# Nanobody mutations against a four helix bundle protein

The target was a four helix bundle protein from the Bacteroidota/Chlorobiota group.

Target sequence: MNSFEDLEVWKHCRLYRIAIRETLKTFPREEKYLLIDQLARCSRSVTANIAEGHGRFHYADNLKFCRNARGSLNETLDHLICANDENIITTEKLNELRTSYENCFRLLNGYIAYLKTRLDQSKG

Starting nanobody, numbered sequentially: EVQLVESGGGLVQPGGSLRLSCAASGGTFSYAAIGWFRQAPGKEREFVAAIFWGSGSTAYADSVKGRFTISADNSKNTAYLQMNSLKPEDTAVYYCAKMESEENIDWGQGTLVTVSS

Here is the predicted structure of the unmutated complex.
Amino acid sequence: MNSFEDLEVWKHCRLYRIAIRETLKTFPREEKYLLIDQLARCSRSVTANIAEGHGRFHYADNLKFCRNARGSLNETLDHLICANDENIITTEKLNELRTSYENCFRLLNGYIAYLKTRLDQSKG
Amino acid sequence: EVQLVESGGGLVQPGGSLRLSCAASGGTFSYAAIGWFRQAPGKEREFVAAIFWGSGSTAYADSVKGRFTISADNSKNTAYLQMNSLKPEDTAVYYCAKMESEENIDWGQGTLVTVSS
């Protein structure tokens, strides 16, 4: 099966999304419609964009969705830094999640590079 | 600085086999997509195969599916292209590429493969 579930980048971004979700359980109630909502949305957007791009016939469409996923991935880190600045998570927790973010970012960049080379080859 | 060195090219008869190697020095293959491309005389460079870090997921050009196999040994920072059932139209200079980001693609110098009787 050539599911998006076979994509290494998707698998790692899924694990990152899950780690964020577990961390959000410790956030104060006041953040339900603020940082909790924002982090839940952008972390889900990463894996959703990778999956949607994979379902597209054209490399150009796939690449566009994966670039959107990269943007959402960066948003997750910004919100986590914000959470740390406001003493909602410890620096130790932030660094743990940053390591997972960095792994996802590198994998996503490699996948994007591959898609770009395939797009350039398909145009000639 | 990362340098990629291809090896294993040569002259082979139709139906024969070759194994190309791409060794990285001054860096690693970690987190990169590694690809093989080829360029025949008078033609544009074309995609042959790619392998993705971590899973070993692979992609192949239609013209080589079932005949070529890409693999990697991450402990040796080396990627391989096993080429079986070679045809005269496979004659080309084969290039290895390390695709780390859309702004950071490293290319090797190439290794010549000639398939001729």
């Amino acid at each position: 099966m050539n599911s998006f579930e076979d994509l290494e980048v998707w698998k790692h971004c899924r694990l990152y999304r899950i780690a964020i979700r577990e961390t959000l359980k410790t956030f104060p109630r006041e953040e339900k419609y603020l940082l909790i909502d924002q982090l839940a949305r952008c972390s889900r957007s990463v894996t959703a964009n990778i999956a949607e791009g994979h379902g597209r016939f054209h490399y150009a469409d796939n690449l566009k969705f994966c670039r959107n996923a990269r943007g959402s991935l960066n948003e997750t880190l910004d919100h986590l830094i914000c959470a740390n600045d406001e003493n909602i998570i410890t620096t130790e927790k932030l660094n743990e999640l940053r390591t997972s973010y960095e792994n996802c970012f590198r994998l996503l960049n490699g996948y994007i590079a591959y898609l770009k080379t395939r797009l350039d080859q398909s145009k000639g | 600085e990362v340098q990629l060195v291809e090896s294993g090219g040569g002259l082979v008869q139709p139906g024969g086999s070759l194994r190309l190697s791409c060794a990285a020095s001054g860096g690693t293959f970690s987190y990169a997509a590694i690809g093989w491309f080829r360029q025949a005389p008078g033609k544009e460079r074309e995609f042959v195969a790619a392998i993705f870090w971590g899973s070993g997921s692979t992609a192949y050009a239609d013209s080589v599916k079932g005949r070529f196999t890409i693999s990697a040994d991450n402990s040796k920072n080396t990627a391989y292209l096993q080429m079986n059932s070679l045809k005269p139209e496979d004659t080309a200079v084969y290039y290895c590429a390390k695709m780390e980001s859309e702004e950071n693609i490293d290319w090797g110098q190439g290794t010549l493969v000639t398939v001729s009787s």

All structures and binding changes below were computed, and none was confirmed by measurement.

## The CDR loops on the target helices

The first candidate combined A50→Y and E102→A. In CDR2, A50 rested against target Y114, while E102 in CDR3 formed salt bridges with target R67 and R70 and touched I112. Versus the starting design, the pair was predicted to bind far worse, and no reliable pose emerged. Lost charge pairing or crowding at Y114 could each have been responsible.

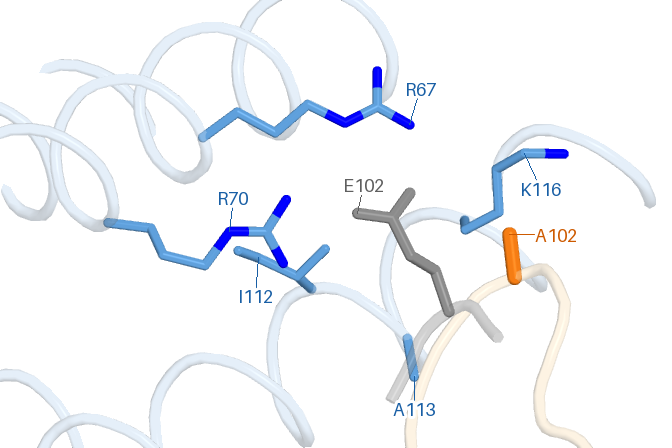
E102→A overlaid on the earlier pose near target R67, R70 and I112, with the old side chain gray, the new one orange and target residues blue. Each close-up shows one of several predicted models, with close polar atoms joined by dashes; the text counts only contacts that most of the models share.

Next came Y31→D, F52→L and S55→V. Y31 hydrogen-bonded to target N103 and lay against R106 and L107, F52 met Y111 and Y114, and S55 touched E8. Carrying these mutations, the binder was expected to be greatly impaired relative to the start. It could not be placed confidently, perhaps because two aromatic rings disappeared at once.

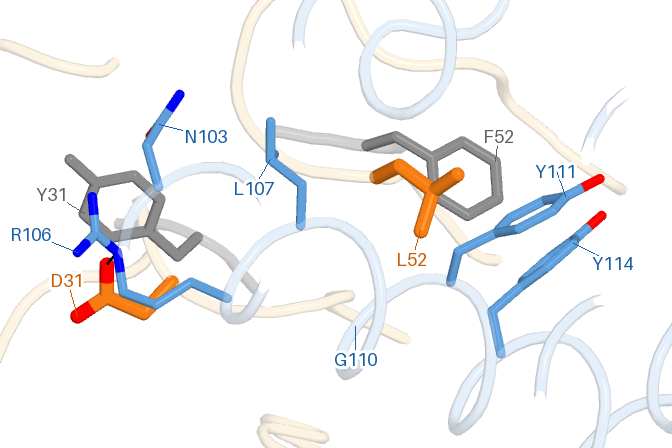
Y31→D and F52→L with target N103, R106, L107, Y111 and Y114.

G54→R, S55→H and S101→I changed two residues near target E8 and one against N109. Following these mutations, the complex showed much poorer predicted binding than the start. No trustworthy pose resulted, so crowding by the larger side chains was only a guess.

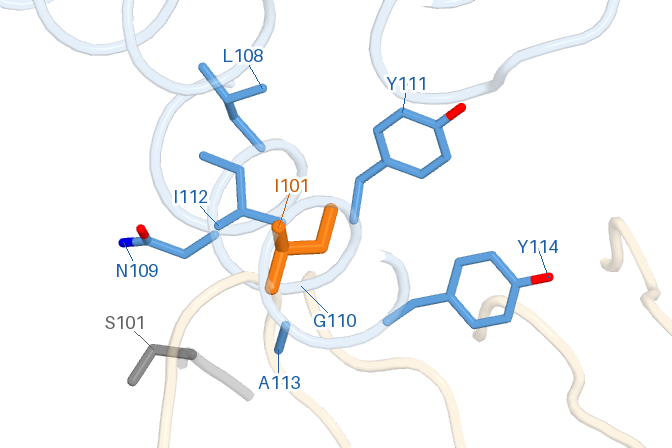
S101→I overlaid on the earlier pose near target N109, G110 and A113.

E100→N altered a CDR3 residue whose backbone hydrogen-bonded to that of target G110. Versus the start, it was predicted to bind better and became the current lead. N100 merely grazed target N109, so the contacts did not explain the gain.

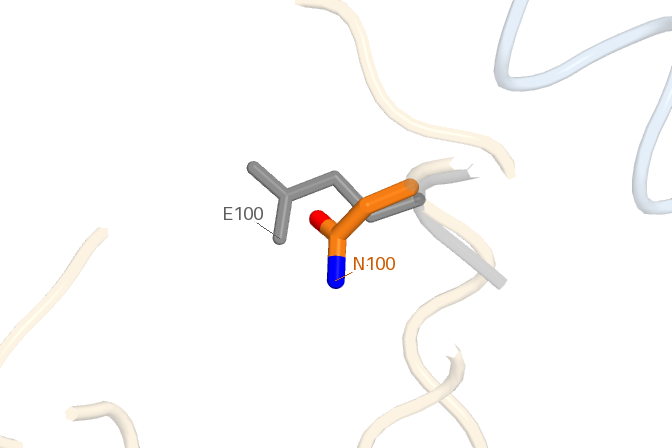
E100→N, with no target residue close enough to draw.

## CDR1 and its neighbours

A32→Y replaced a residue with no steady target contact. Carrying it, the binder was modelled as greatly impaired relative to the current lead. Without a dependable pose, the cause remained unclear.

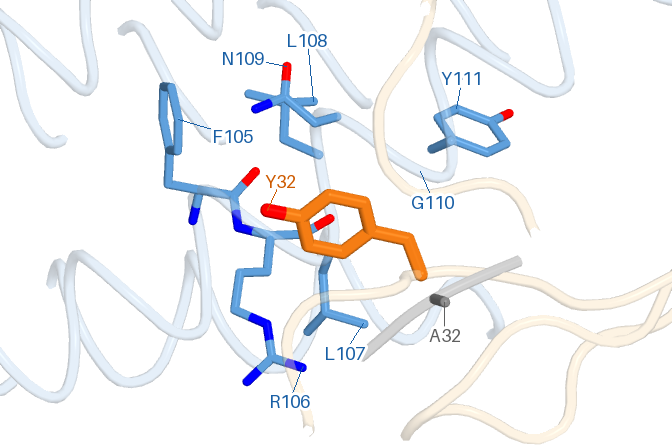
A32→Y overlaid on the earlier pose near target R106, L107 and G110.

Another candidate joined Y31→F, W53→G and M99→R. In the current lead, Y31 only brushed target R106, as W53 did E8 and L107, and M99 did A113. Following the mutations, predicted binding fell sharply, and no convincing pose was found. A charge at position 99, beside a largely nonpolar patch, was one possible cause.

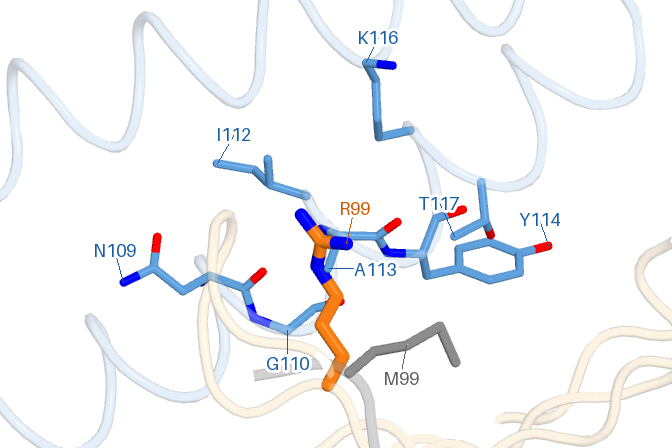
M99→R overlaid on the earlier pose near target A113, Y114 and T117.

A32→Y returned with G56→S and N104→D, all at positions lacking steady target contacts. Versus the current lead, this set was predicted to bind better, and all three were carried forward. Y32 lay against target R106 and hydrogen-bonded to it, S56 grazed K11, and D104 made no lasting contact. Binder Y31 also gained contact with H12 and a backbone hydrogen bond to L107. Since A32→Y alone had fared badly, its effect apparently depended on one or both companions.

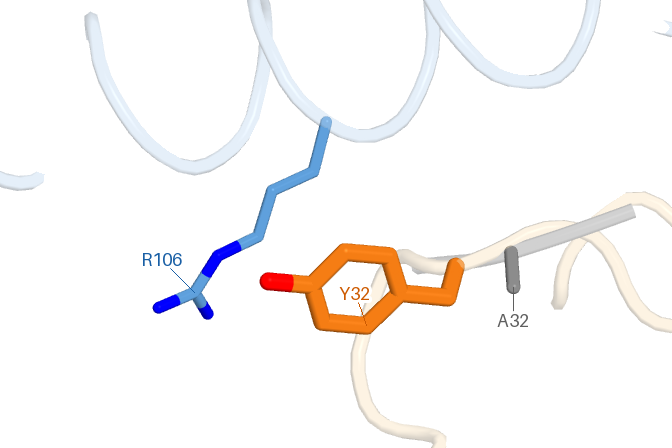
A32→Y beside target R106.

Y31→M was paired with A59→L. Y31 now touched target H12, N103, R106 and L107, and A59 sat against Y114. Carrying both, the binder was expected to be severely impaired relative to the current lead. M31 lost R106 and the backbone bond to L107. L59 still met Y114, but binder F52 lost that contact and, along with S55, picked up E8. Either a loosened CDR1 or a displaced CDR2 might have caused the drop.

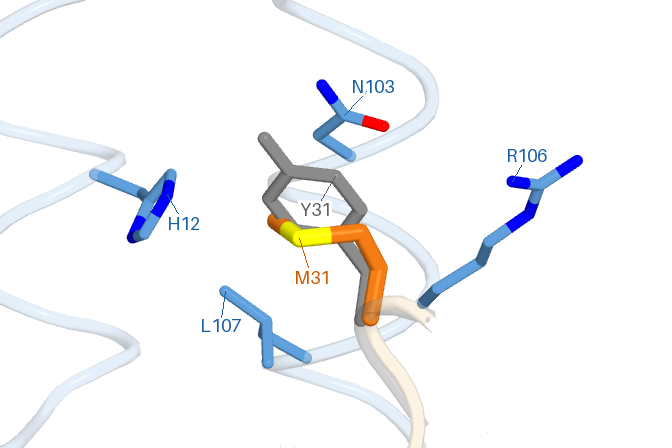
Y31→M with target H12, N103, R106 and L107.

Y31→F, I34→M and W53→G changed that same tyrosine, a residue without steady target contact, and a tryptophan lying against target E8 and H12. Following these mutations, predicted binding was about unchanged, and the current lead stayed. F31 kept the backbone bond and every partner except R106, M34 remained uninvolved, and G53 skimmed E8 and L107. Binder M99 lost A113. Neither the hydroxyl at 31 nor the large ring at 53 seemed essential here.

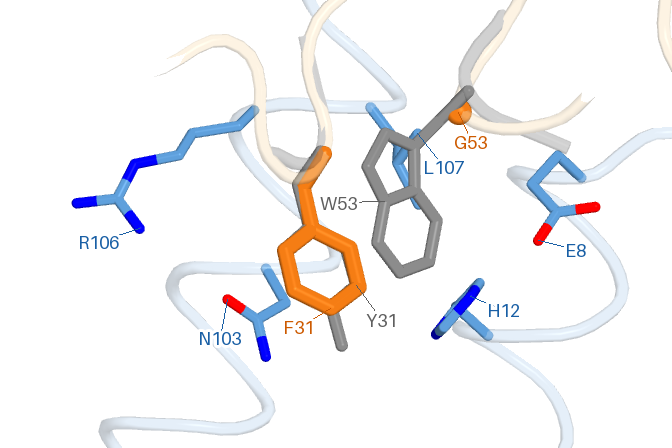
Y31→F and W53→G with target E8, H12, N103, R106 and L107.

## Along the target helix from R106 to Y114

A33→L, M99→W and S101→I enlarged three side chains. A33 sat on target G110, M99 on A113 and Y114, and S101 on N109. Versus the current lead, the candidate was predicted to bind far worse. It had no reliable pose, plausibly because the added bulk held the loops off the helix.

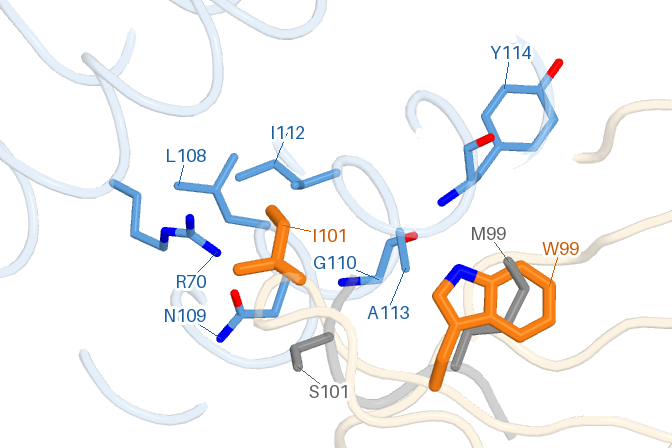
M99→W and S101→I overlaid on the earlier pose near target N109, A113 and Y114.

M99→L alone changed the residue touching target A113 and Y114. Carrying it, the binder was essentially unchanged in computed binding, so the current lead remained. L99 kept only Y114, and binder S57 gained a hydrogen bond to the E8 backbone. Leucine appeared to be an adequate hydrophobic substitute.

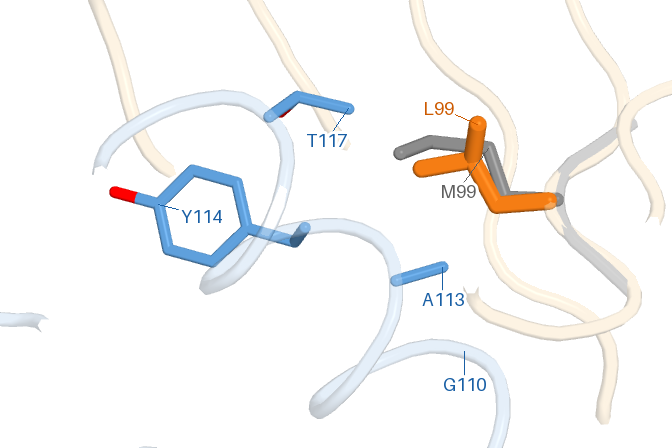
M99→L with target G110, A113, Y114 and T117.

Y32→T removed the ring that touched and hydrogen-bonded to target R106. Following this mutation, predicted binding roughly matched the current lead, which was retained. T32 had no steady contact, and binder M99 lost A113. The tyrosine's hydrogen bond therefore probably contributed little net benefit.

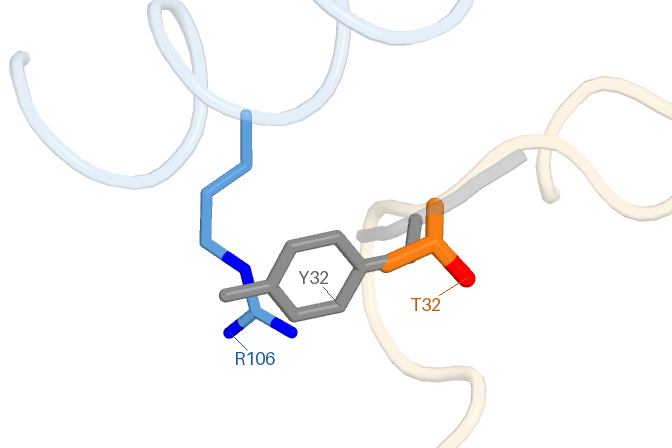
Y32→T beside target R106.

W53→G and M99→L were then combined, replacing the tryptophan against target E8 and H12 and the methionine against A113 and Y114. Versus the current lead, the pair was predicted to bind better and took its place. G53 only brushed L107, L99 held Y114, and binder S55 now met E8 with a hydrogen bond. Removing the tryptophan may have let CDR2 settle against E8. Each mutation had already appeared in a neutral candidate, however, so neither earned the credit alone.

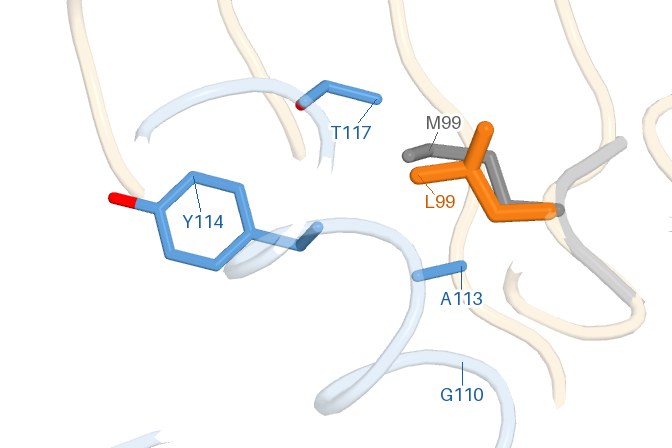
M99→L near target G110, A113, Y114 and T117.

## Around target G110, Y111 and Y114

F52→M replaced the ring lying against target Y111 and Y114. Carrying it, the binder was predicted to be impaired relative to the current lead. M52 reached both tyrosines, which suggested that a flexible chain suited them less well than a flat aromatic face.

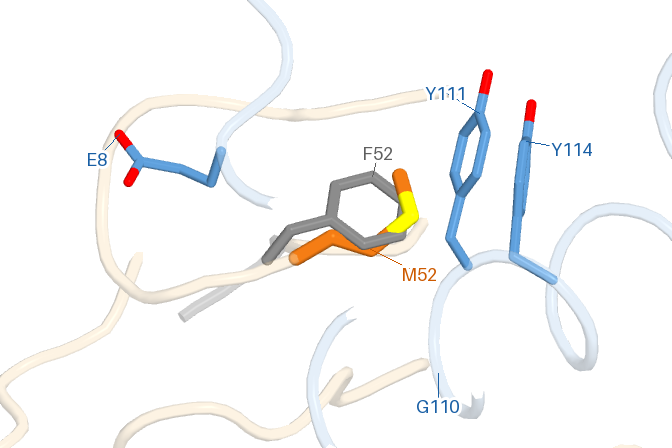
F52→M with target E8, G110, Y111 and Y114.

A33→V enlarged the side chain resting on target G110. Following it, modelled binding was about the same, and the current lead stood. V33 kept G110, while binder L99 gained A113. Having no side chain, the target glycine presumably left room for this modest growth.

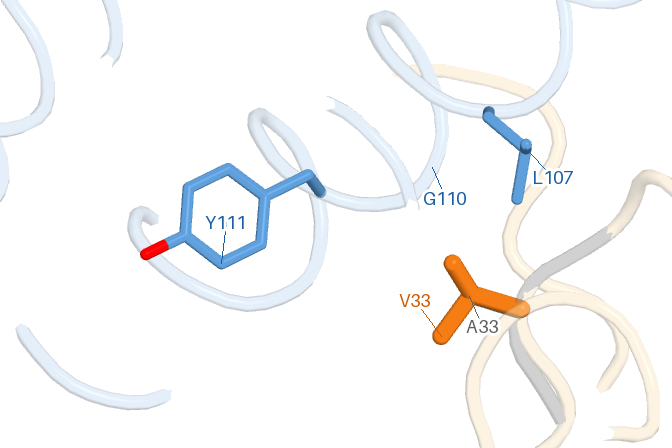
A33→V with target L107, G110 and Y111.

F52→P again changed the partner of target Y111 and Y114. Versus the current lead, it was predicted to bind far worse. P52 still touched both, but binder S55 lost its hydrogen bond to E8, while L99 gained A113. Proline probably both removed aromatic packing and distorted CDR2.

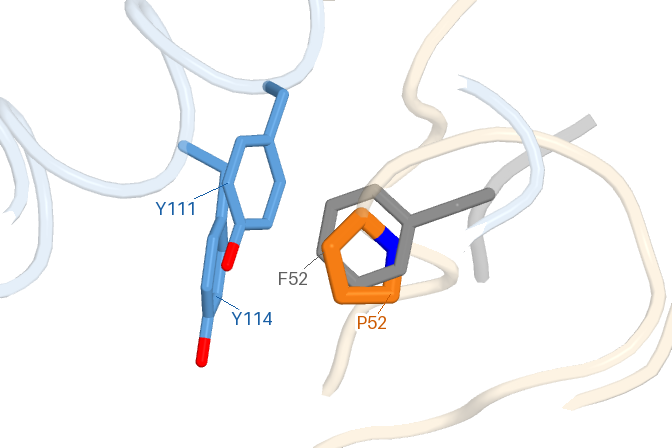
F52→P near target Y111 and Y114, with the old binder overlaid on the new pose.

## The interface as a whole

The best design came from the W53→G and M99→L candidate, which also carried A32→Y, G56→S, E100→N and N104→D. It had a confidently modelled interface and was predicted to bind far better than the start.

Final sequence: EVQLVESGGGLVQPGGSLRLSCAASGGTFSYYAIGWFRQAPGKEREFVAAIFGGSSSTAYADSVKGRFTISADNSKNTAYLQMNSLKPEDTAVYYCAKLNSEEDIDWGQGTLVTVSS

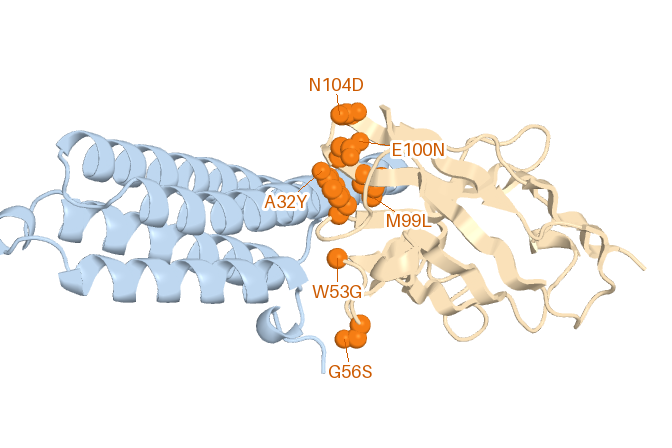
The whole final complex, with the target pale blue, the binder pale orange and side chains that differ from the start as orange spheres.

The predictions most clearly favored an aromatic ring at binder position 52, against target Y111 and Y114. They also pointed to a ring at 31 against H12, N103 and L107, alanine or valine at 33 over G110, and methionine or leucine at 99 beside Y114. Glycine at 53 was favored together with L99, with S55 hydrogen-bonding to target E8.

The best model also kept acidic E102 against target R67 and R70, although that position was never tested alone. Framework residues F37 and F47, never mutated, covered target Y114, T117 and R118 between them.

The predictions disfavored methionine and especially proline at 52. They also went against candidates that removed the ring at 31 or the charge at 102, placed arginine or tryptophan at 99, or enlarged the small residues at 50, 55, 59 or 101, though each of those warnings came from mutations made in combination.